# A nanobody against the strand and helices of a plasmid stabilization protein

A tyrosine on a β-strand gave this site its character, offering its backbone for hydrogen bonding and its ring for packing beside a broad helical surface. It belonged to a plasmid stabilization protein from an unclassified Clostridium, the target of a designed nanobody (VHH). All structures were models, and computation alone decided whether a substitution strengthened binding, weakened it or left it unchanged.

Target sequence: MAKNKYTIKYTETFVNQFNNILKYFIYKLQNKIAAENLYEEVIKEIEKRSEYPESFEKYNSKKKRKNTYYRIYVKNYTIFYTIKDNAMEVRRILSSRRNFDKLI

Starting nanobody: QVQLVESGGGLVQAGGSLRLSCGASGTDNGPVYAGWYRQASGKQRELVASIIVGDTPLYADSVKGRFTISRDNAKNTVYLQMNSLKPEDTAVYYCKARFRDGDFFVFYWGQGTQVTVSS

The predicted pose of the binder on its target:
Amino acid sequence: MAKNKYTIKYTETFVNQFNNILKYFIYKLQNKIAAENLYEEVIKEIEKRSEYPESFEKYNSKKKRKNTYYRIYVKNYTIFYTIKDNAMEVRRILSSRRNFDKLI
Amino acid sequence: QVQLVESGGGLVQAGGSLRLSCGASGTDNGPVYAGWYRQASGKQRELVASIIVGDTPLYADSVKGRFTISRDNAKNTVYLQMNSLKPEDTAVYYCKARFRDGDFFVFYWGQGTQVTVSS
Repeated sequence: MAKNKYTIKYTETFVNQFNNILKYFIYKLQNKIAAENLYEEVIKEIEKRSEYPESFEKYNSKKKRKNTYYRIYVKNYTIFYTIKDNAMEVRRILSSRRNFDKLI
Repeated sequence: QVQLVESGGGLVQAGGSLRLSCGASGTDNGPVYAGWYRQASGKQRELVASIIVGDTPLYADSVKGRFTISRDNAKNTVYLQMNSLKPEDTAVYYCKARFRDGDFFVFYWGQGTQVTVSS
């Protein structure tokens, strides 16, 4: 089956943000299982999206911006990526601070 | 250019042990992420073990207590110690690691090494 897969590139900002989230779970919350589950789900959803990264554009409002930003929702986190030159550039992972505070 | 090469595969009887190695070349930095995946004939590739942040390992349920992932950053090598092997562990084993590539970080895959566990 032919795959229309984009090359996935991760920015340093994303890597640092994701590592900080994982370190918080591992060291502050002492919950290695939650960190493992979050890591696996985040990477899995990014790789899954890379097969059809442009298919989700129609669920987002098209804005007159320099780059089109796309979102992936995983648990209480939002992953932001852009598409450029057949590459999926994964740029940020952010938590919903109000939602996260409500869930603790 | 980063290249990953697996070694240490082979044929072993059930209950035996193997140690897989994944050496990296073409980079001065150790990996940001390292993991082992496997693919049995006719099956999808599945995660076996990974090191996600620092030295914190993650294991698939099917290998917990039997397999141990480790790395030696000085040798730029990732290992998978496989004990108490079962015929169900028969697969091609691939290492996966993420390295800096210019302004970005990118995953790389090895070519795979066959592990065959006979009863």

Residues are numbered sequentially along each chain, not by an antibody scheme. In the starting model, the nanobody's CDR3 loop lay along the target strand around Tyr10, while CDR1 and CDR2 rested on the helices.

## CDR3 along the strand

Round 1 made the nanobody substitution Phe105→Leu, which came out far behind the starting design in the prediction. Phe105 had formed a backbone-to-backbone hydrogen bond with target Tyr10 and packed against target Glu12 and Val15. The leucine variant could not be placed reliably on the target. Leucine is hydrophobic but lacks a broad, flat ring, which suggested that hydrophobicity alone was insufficient here.

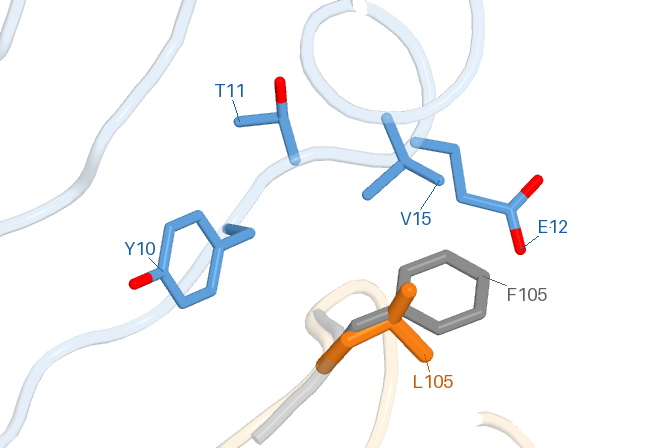
Phe105→Leu, with the old side chain in gray, the new one in orange and target Tyr10, Thr11, Glu12 and Val15 in blue. Only one of the repeated predictions is pictured each time, with dashes for its possible hydrogen bonds; a bond that most other predictions lack is treated as absent in the text.

Phe105→Lys, in round 2, also fell far behind the start, and again no dependable binding geometry emerged. Although lysine might in principle pair with target Glu12, a flexible, charged chain was probably a poor replacement for a ring lying against target Val15.

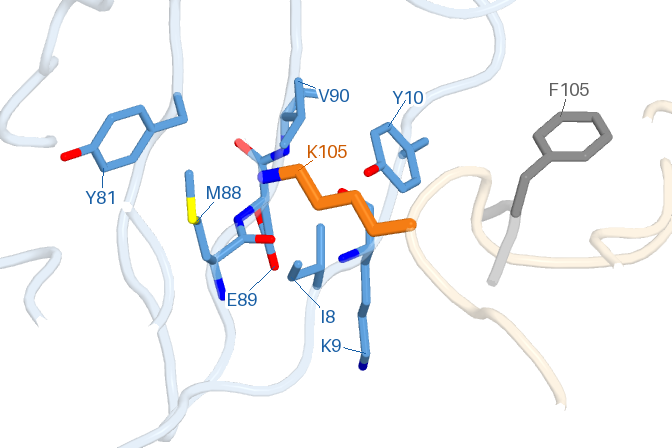
Phe105→Lys, overlaid on the earlier design's pose, with target residues including Ile8, Lys9, Tyr10 and Glu89.

Round 3 combined Lys96→Met + Arg98→Asn + Phe104→Glu, and the prediction put it far behind. In the starting nanobody, Lys96 had made a salt bridge with target Glu47, Arg98 had grazed target Tyr10 and Val15, and Phe104 had covered target Lys9, Tyr10, Thr11 and Glu89. The variant yielded no trustworthy complex. Losing the salt bridge or bringing an acid near Glu89 could each have hurt, but the three effects could not be separated. The starting design was retained.

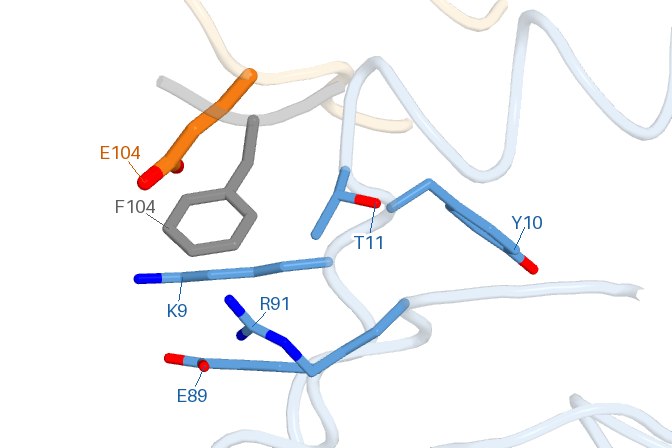
Phe104→Glu, overlaid on the earlier design's pose, with target Lys9, Tyr10, Thr11, Glu89 and Arg91.

## The helical face and the strand pairing

In round 4, Pro57→Arg in CDR2 came out ahead in the prediction and became the best design so far. The proline's backbone had been hydrogen-bonded to target Lys32, whereas the arginine made no lasting contact with the target. Nearby, the backbone of nanobody Gly54 gained a hydrogen bond to target Tyr27. Removing proline's constraint may have let the loop settle differently, though the contacts did not establish the cause.

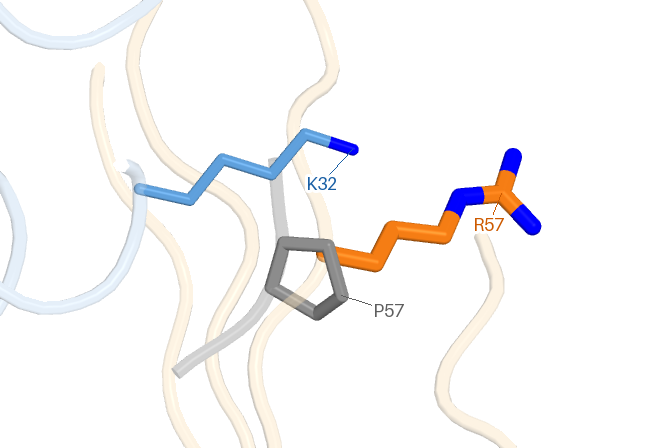
Pro57→Arg, shown with target Lys32.

Phe105→Tyr, added to the Arg57 design in round 5, finished about level with it and was not kept. Tyrosine preserved the backbone bond to target Tyr10 and the packing on Glu12 and Val15, consistent with a position suited to an aromatic ring. The bond between nanobody Gly54 and target Tyr27 disappeared without evident cost.

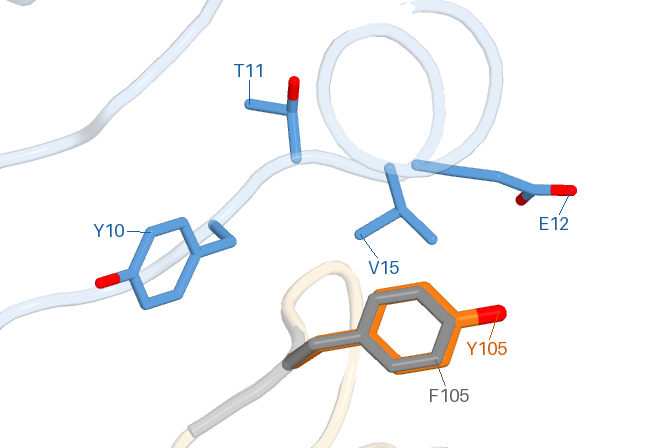
Phe105→Tyr, shown with target Tyr10, Thr11, Glu12 and Val15.

Round 6 tried Leu58→Val in CDR2, and the prediction was roughly a tie, so leucine stayed. It had touched target Lys32 and Glu36, while the shorter valine reached only Glu36. Elsewhere, nanobody Arg98 gained packing on target Val15, and Gly54 again lost its bond to target Tyr27. That bond had now vanished twice without a net penalty, making it a doubtful sole explanation for round 4.

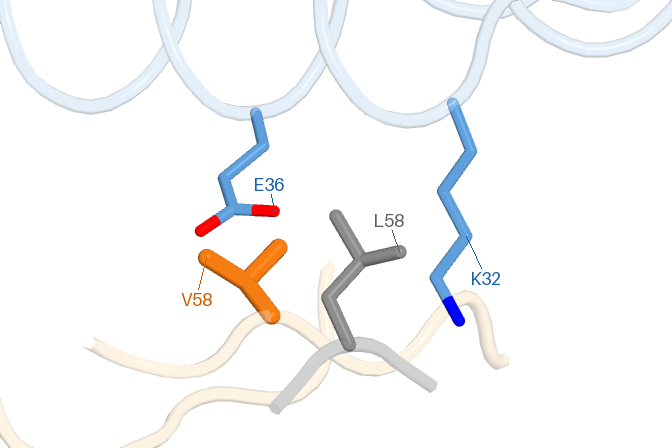
Leu58→Val, shown with target Lys32 and Glu36.

## The patches around target Tyr27 and Lys9

Gly54→Phe came out behind the best design so far in round 7. The new ring packed on target Lys23, Ile26 and Tyr27, replacing glycine's backbone bond to Tyr27. Its neighbors lost ground, however: nanobody Val53 no longer packed on target Lys23, nor Leu58 on target Lys32. The bulky residue seemed to make its contacts at the expense of the rest of CDR2.

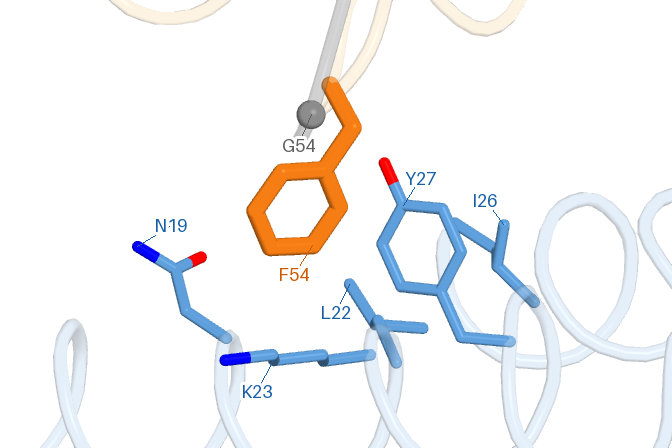
Gly54→Phe, shown with target Asn19, Leu22, Lys23, Ile26 and Tyr27.

In round 8, Phe104→Asp left the nanobody far behind in the prediction. Phenylalanine had spanned target Lys9, Tyr10, Thr11 and Glu89, but the aspartate variant found no convincing position on the target. A short carboxylate could cover little of that strand surface, and repulsion from Glu89 may have offset any attraction to Lys9.

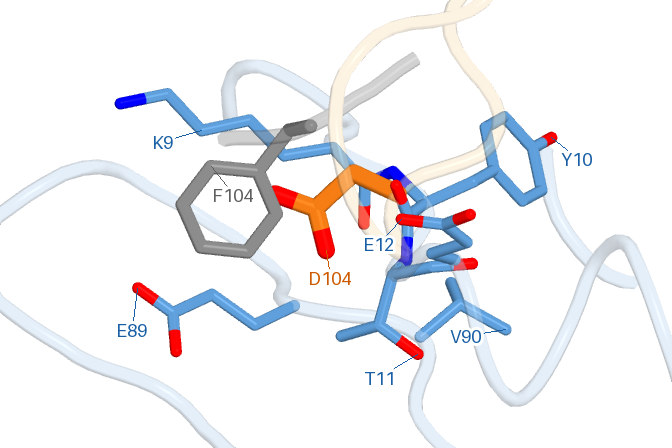
Phe104→Asp, overlaid on the earlier design's pose, with target residues including Lys9, Tyr10, Thr11 and Glu89.

Round 9 tested Phe104→Ser, which likewise ended far behind, with the arrangement of the complex left uncertain. Serine is neutral, so charge could not be the whole problem at this position. The likelier common cause was loss of the ring, which can pack against the hydrocarbon portions of lysine, threonine and glutamate despite their polar groups.

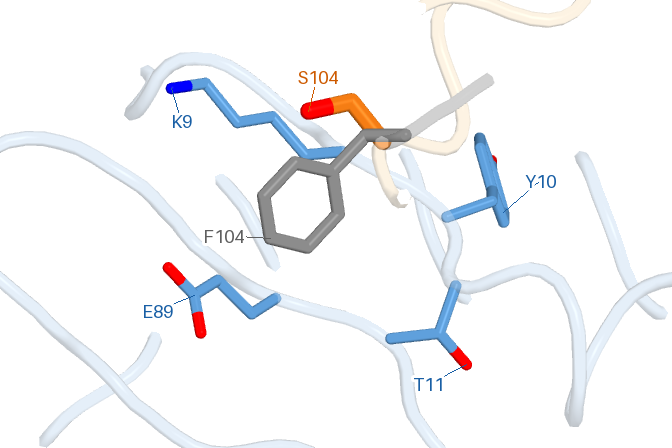
Phe104→Ser, overlaid on the earlier design's pose, with target Lys9, Tyr10, Thr11 and Glu89.

Gly54→Asp came out ahead in the prediction in round 10, and joined Arg57 in the best design so far. Where glycine had offered only a backbone hydrogen bond, aspartate both hydrogen-bonded to target Tyr27 and packed against it. Unlike phenylalanine, it cost its neighbors no contacts. A compact polar residue was plausibly a better match for the tyrosine, whose hydroxyl is a good partner for a carboxylate.

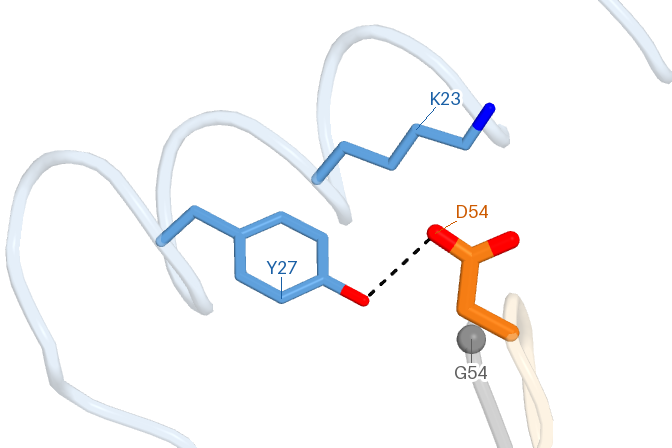
Gly54→Asp, shown with target Lys23 and Tyr27.

## The side chains surrounding target Tyr10

The prediction for round 11 placed Phe104→Val behind the new best design so far. Valine still packed on target Lys9 and Tyr10 but no longer on Thr11 or Glu89. A small hydrophobic residue apparently did part of the ring's job, which fitted a milder setback than those seen with aspartate and serine.

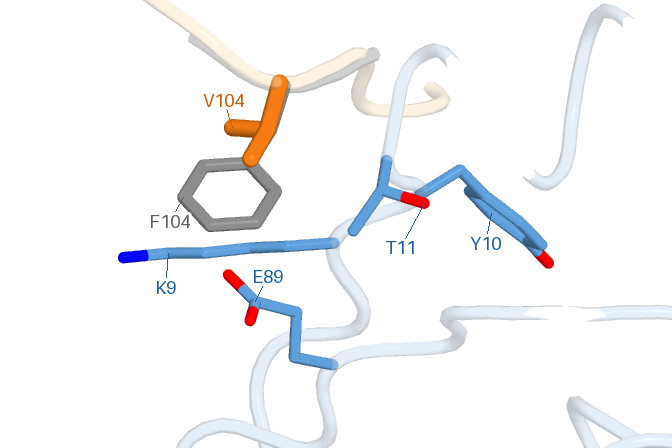
Phe104→Val, shown with target Lys9, Tyr10, Thr11 and Glu89.

With Tyr33→Phe + Phe105→Val + Phe107→Tyr, round 12 came out far behind. Nanobody residue 33, in CDR1, gave up its packing on target Tyr39 and only brushed Asn19. Val105 held the backbone bond to target Tyr10 but lost the packing on Glu12 and Val15. Residue 107, previously against target Tyr10 and Ile43, kept only Tyr10.

The nanobody also moved on the target, bringing its Leu47 and Ser50 against target Tyr39, with a hydrogen bond from Ser50. These new contacts did not compensate. The missing ring at 105 was a reasonable suspect, but any of the three substitutions could have contributed.

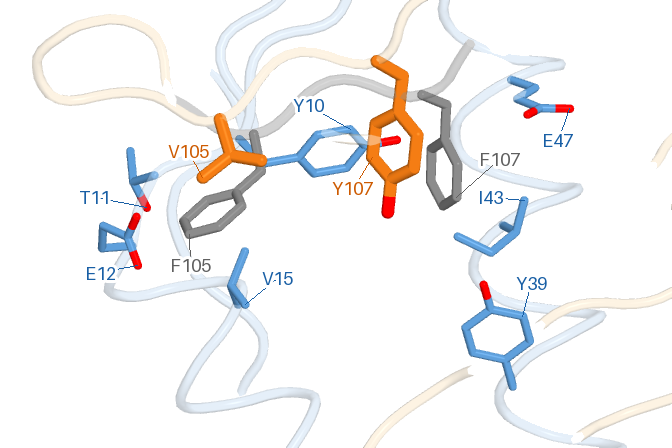
Phe105→Val + Phe107→Tyr, shown with target residues including Tyr10, Glu12, Val15, Tyr39 and Ile43.

Round 13 introduced Phe104→Gly and finished far behind in the prediction. Without a side chain, the residue merely skimmed target Lys9 and Tyr10 and lost Thr11 and Glu89. Other nanobody residues gathered around target Lys9: Asp101 made a backbone hydrogen bond, Asp103 a salt bridge and Val106 a packing contact. They evidently could not replace the ring, and glycine's flexibility may have added to the cost.

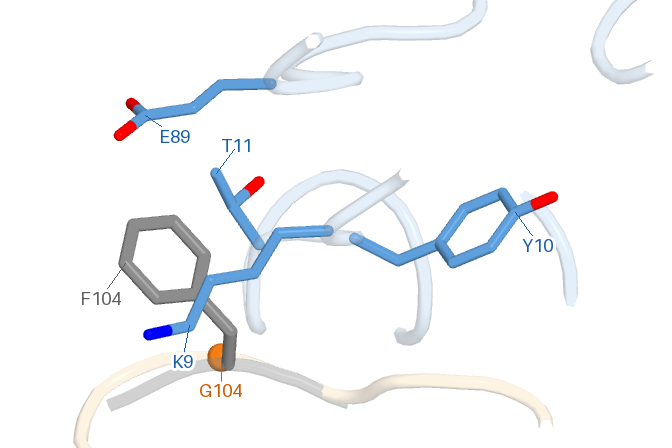
Phe104→Gly, shown with target Lys9, Tyr10, Thr11 and Glu89.

Phe105→Ile, in round 14, trailed far behind the best design so far. Isoleucine retained the backbone bond to target Tyr10 and the contact with Val15, losing only the packing on Glu12. So small a change in contacts did not fully explain so large a drop. Taken with the leucine result, it suggested that a branched aliphatic chain could not reproduce the fit of a flat ring.

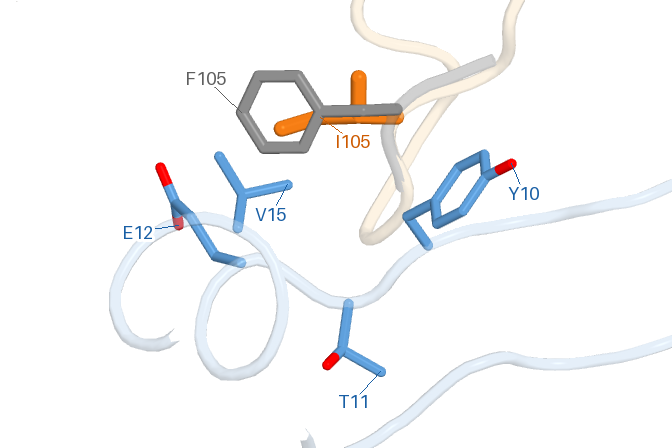
Phe105→Ile, shown with target Tyr10, Thr11, Glu12 and Val15.

Round 15 combined Arg98→Leu + Asp101→Glu + Phe105→Tyr and came out ahead in the prediction, so all three were carried forward. Arg98 had made only glancing contact with target Tyr10, Val15, Tyr39 and Ile43, whereas leucine packed on Tyr10. Residue 101 had no persistent target contact before or after. Tyr105 kept the phenylalanine's interactions and added target Thr11. In CDR1, nanobody Tyr33 gained packing on target Phe18 and Asn19, along with a hydrogen bond to Asn19.

Exchanging a charged side chain for a hydrophobic one beside a largely nonpolar patch made chemical sense, but this round could not assign the gain to any one substitution.

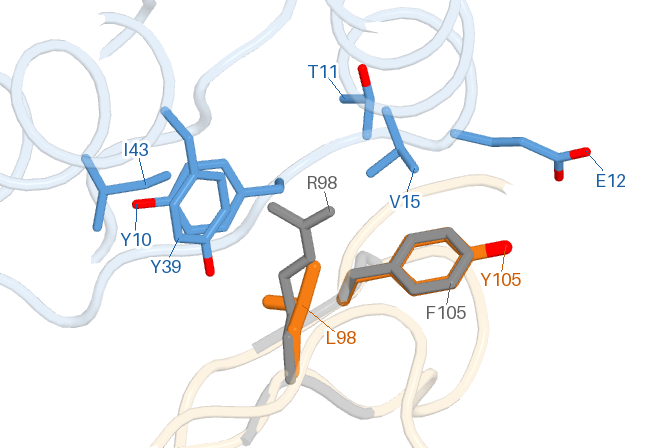
Arg98→Leu + Phe105→Tyr, shown with target Tyr10, Thr11, Glu12, Val15, Tyr39 and Ile43.

In round 16, the reversal Tyr105→Phe came out about even with the best design so far, which therefore kept its tyrosine. Phenylalanine made the same backbone bond to target Tyr10 and the same contacts with Thr11, Glu12 and Val15, and also packed on Tyr10. The hydroxyl thus seemed dispensable, as in round 5. The gain in round 15 probably came from Arg98→Leu, Asp101→Glu or both.

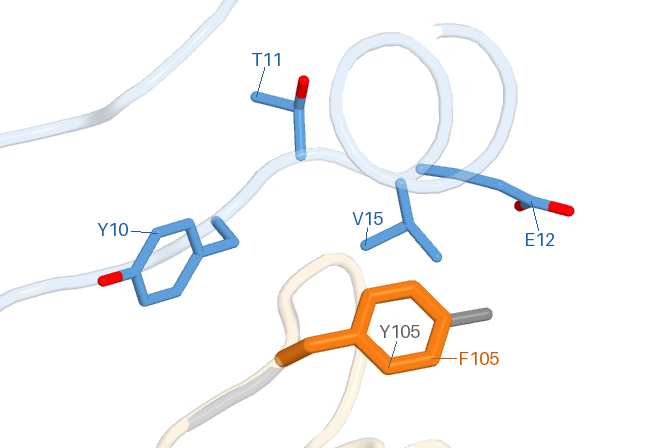
Tyr105→Phe, shown with target Tyr10, Thr11, Glu12 and Val15.

## The whole interface

The best design overall was that of round 15, carrying Gly54→Asp + Pro57→Arg + Arg98→Leu + Asp101→Glu + Phe105→Tyr. It came out far ahead of the starting nanobody in the prediction, and its interface was modelled with confidence.

Final nanobody: QVQLVESGGGLVQAGGSLRLSCGASGTDNGPVYAGWYRQASGKQRELVASIIVDDTRLYADSVKGRFTISRDNAKNTVYLQMNSLKPEDTAVYYCKALFREGDFYVFYWGQGTQVTVSS

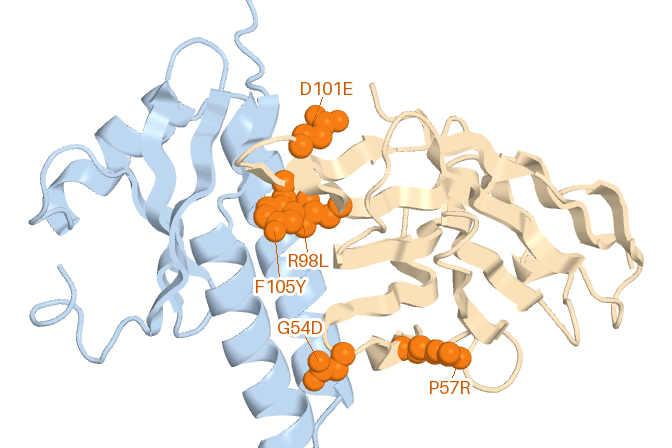
The final complex, with the target in pale blue, the nanobody in pale orange and the side chains that differ from the start as orange spheres.

Above all, the predictions favored two adjacent aromatic residues against the target's strand. Nanobody position 104 did best as phenylalanine, lying across target Lys9, Thr11 and Glu89. Position 105 accepted phenylalanine or tyrosine, pairing its backbone with target Tyr10 while covering Glu12 and Val15. Around them, hydrophobic Leu98 and Phe107 packed on target Tyr10, and basic Lys96 and Arg100 formed salt bridges with target Glu47 and Glu12, respectively, although none of these four was tested alone.

On the helical face, the predictions favored a compact hydrogen-bonding aspartate at nanobody position 54, beside target Tyr27, and arginine over proline at 57. Either leucine or valine served at 58. Nanobody Tyr33 lay against target Phe18, Asn19 and Tyr39, but its own contribution was not isolated.

The choices to avoid, for predicted binding, were small or acidic residues at 104, aliphatic residues or lysine at 105, and a bulky ring at 54. New contacts elsewhere never made up for the loss of either aromatic ring at 104 or 105.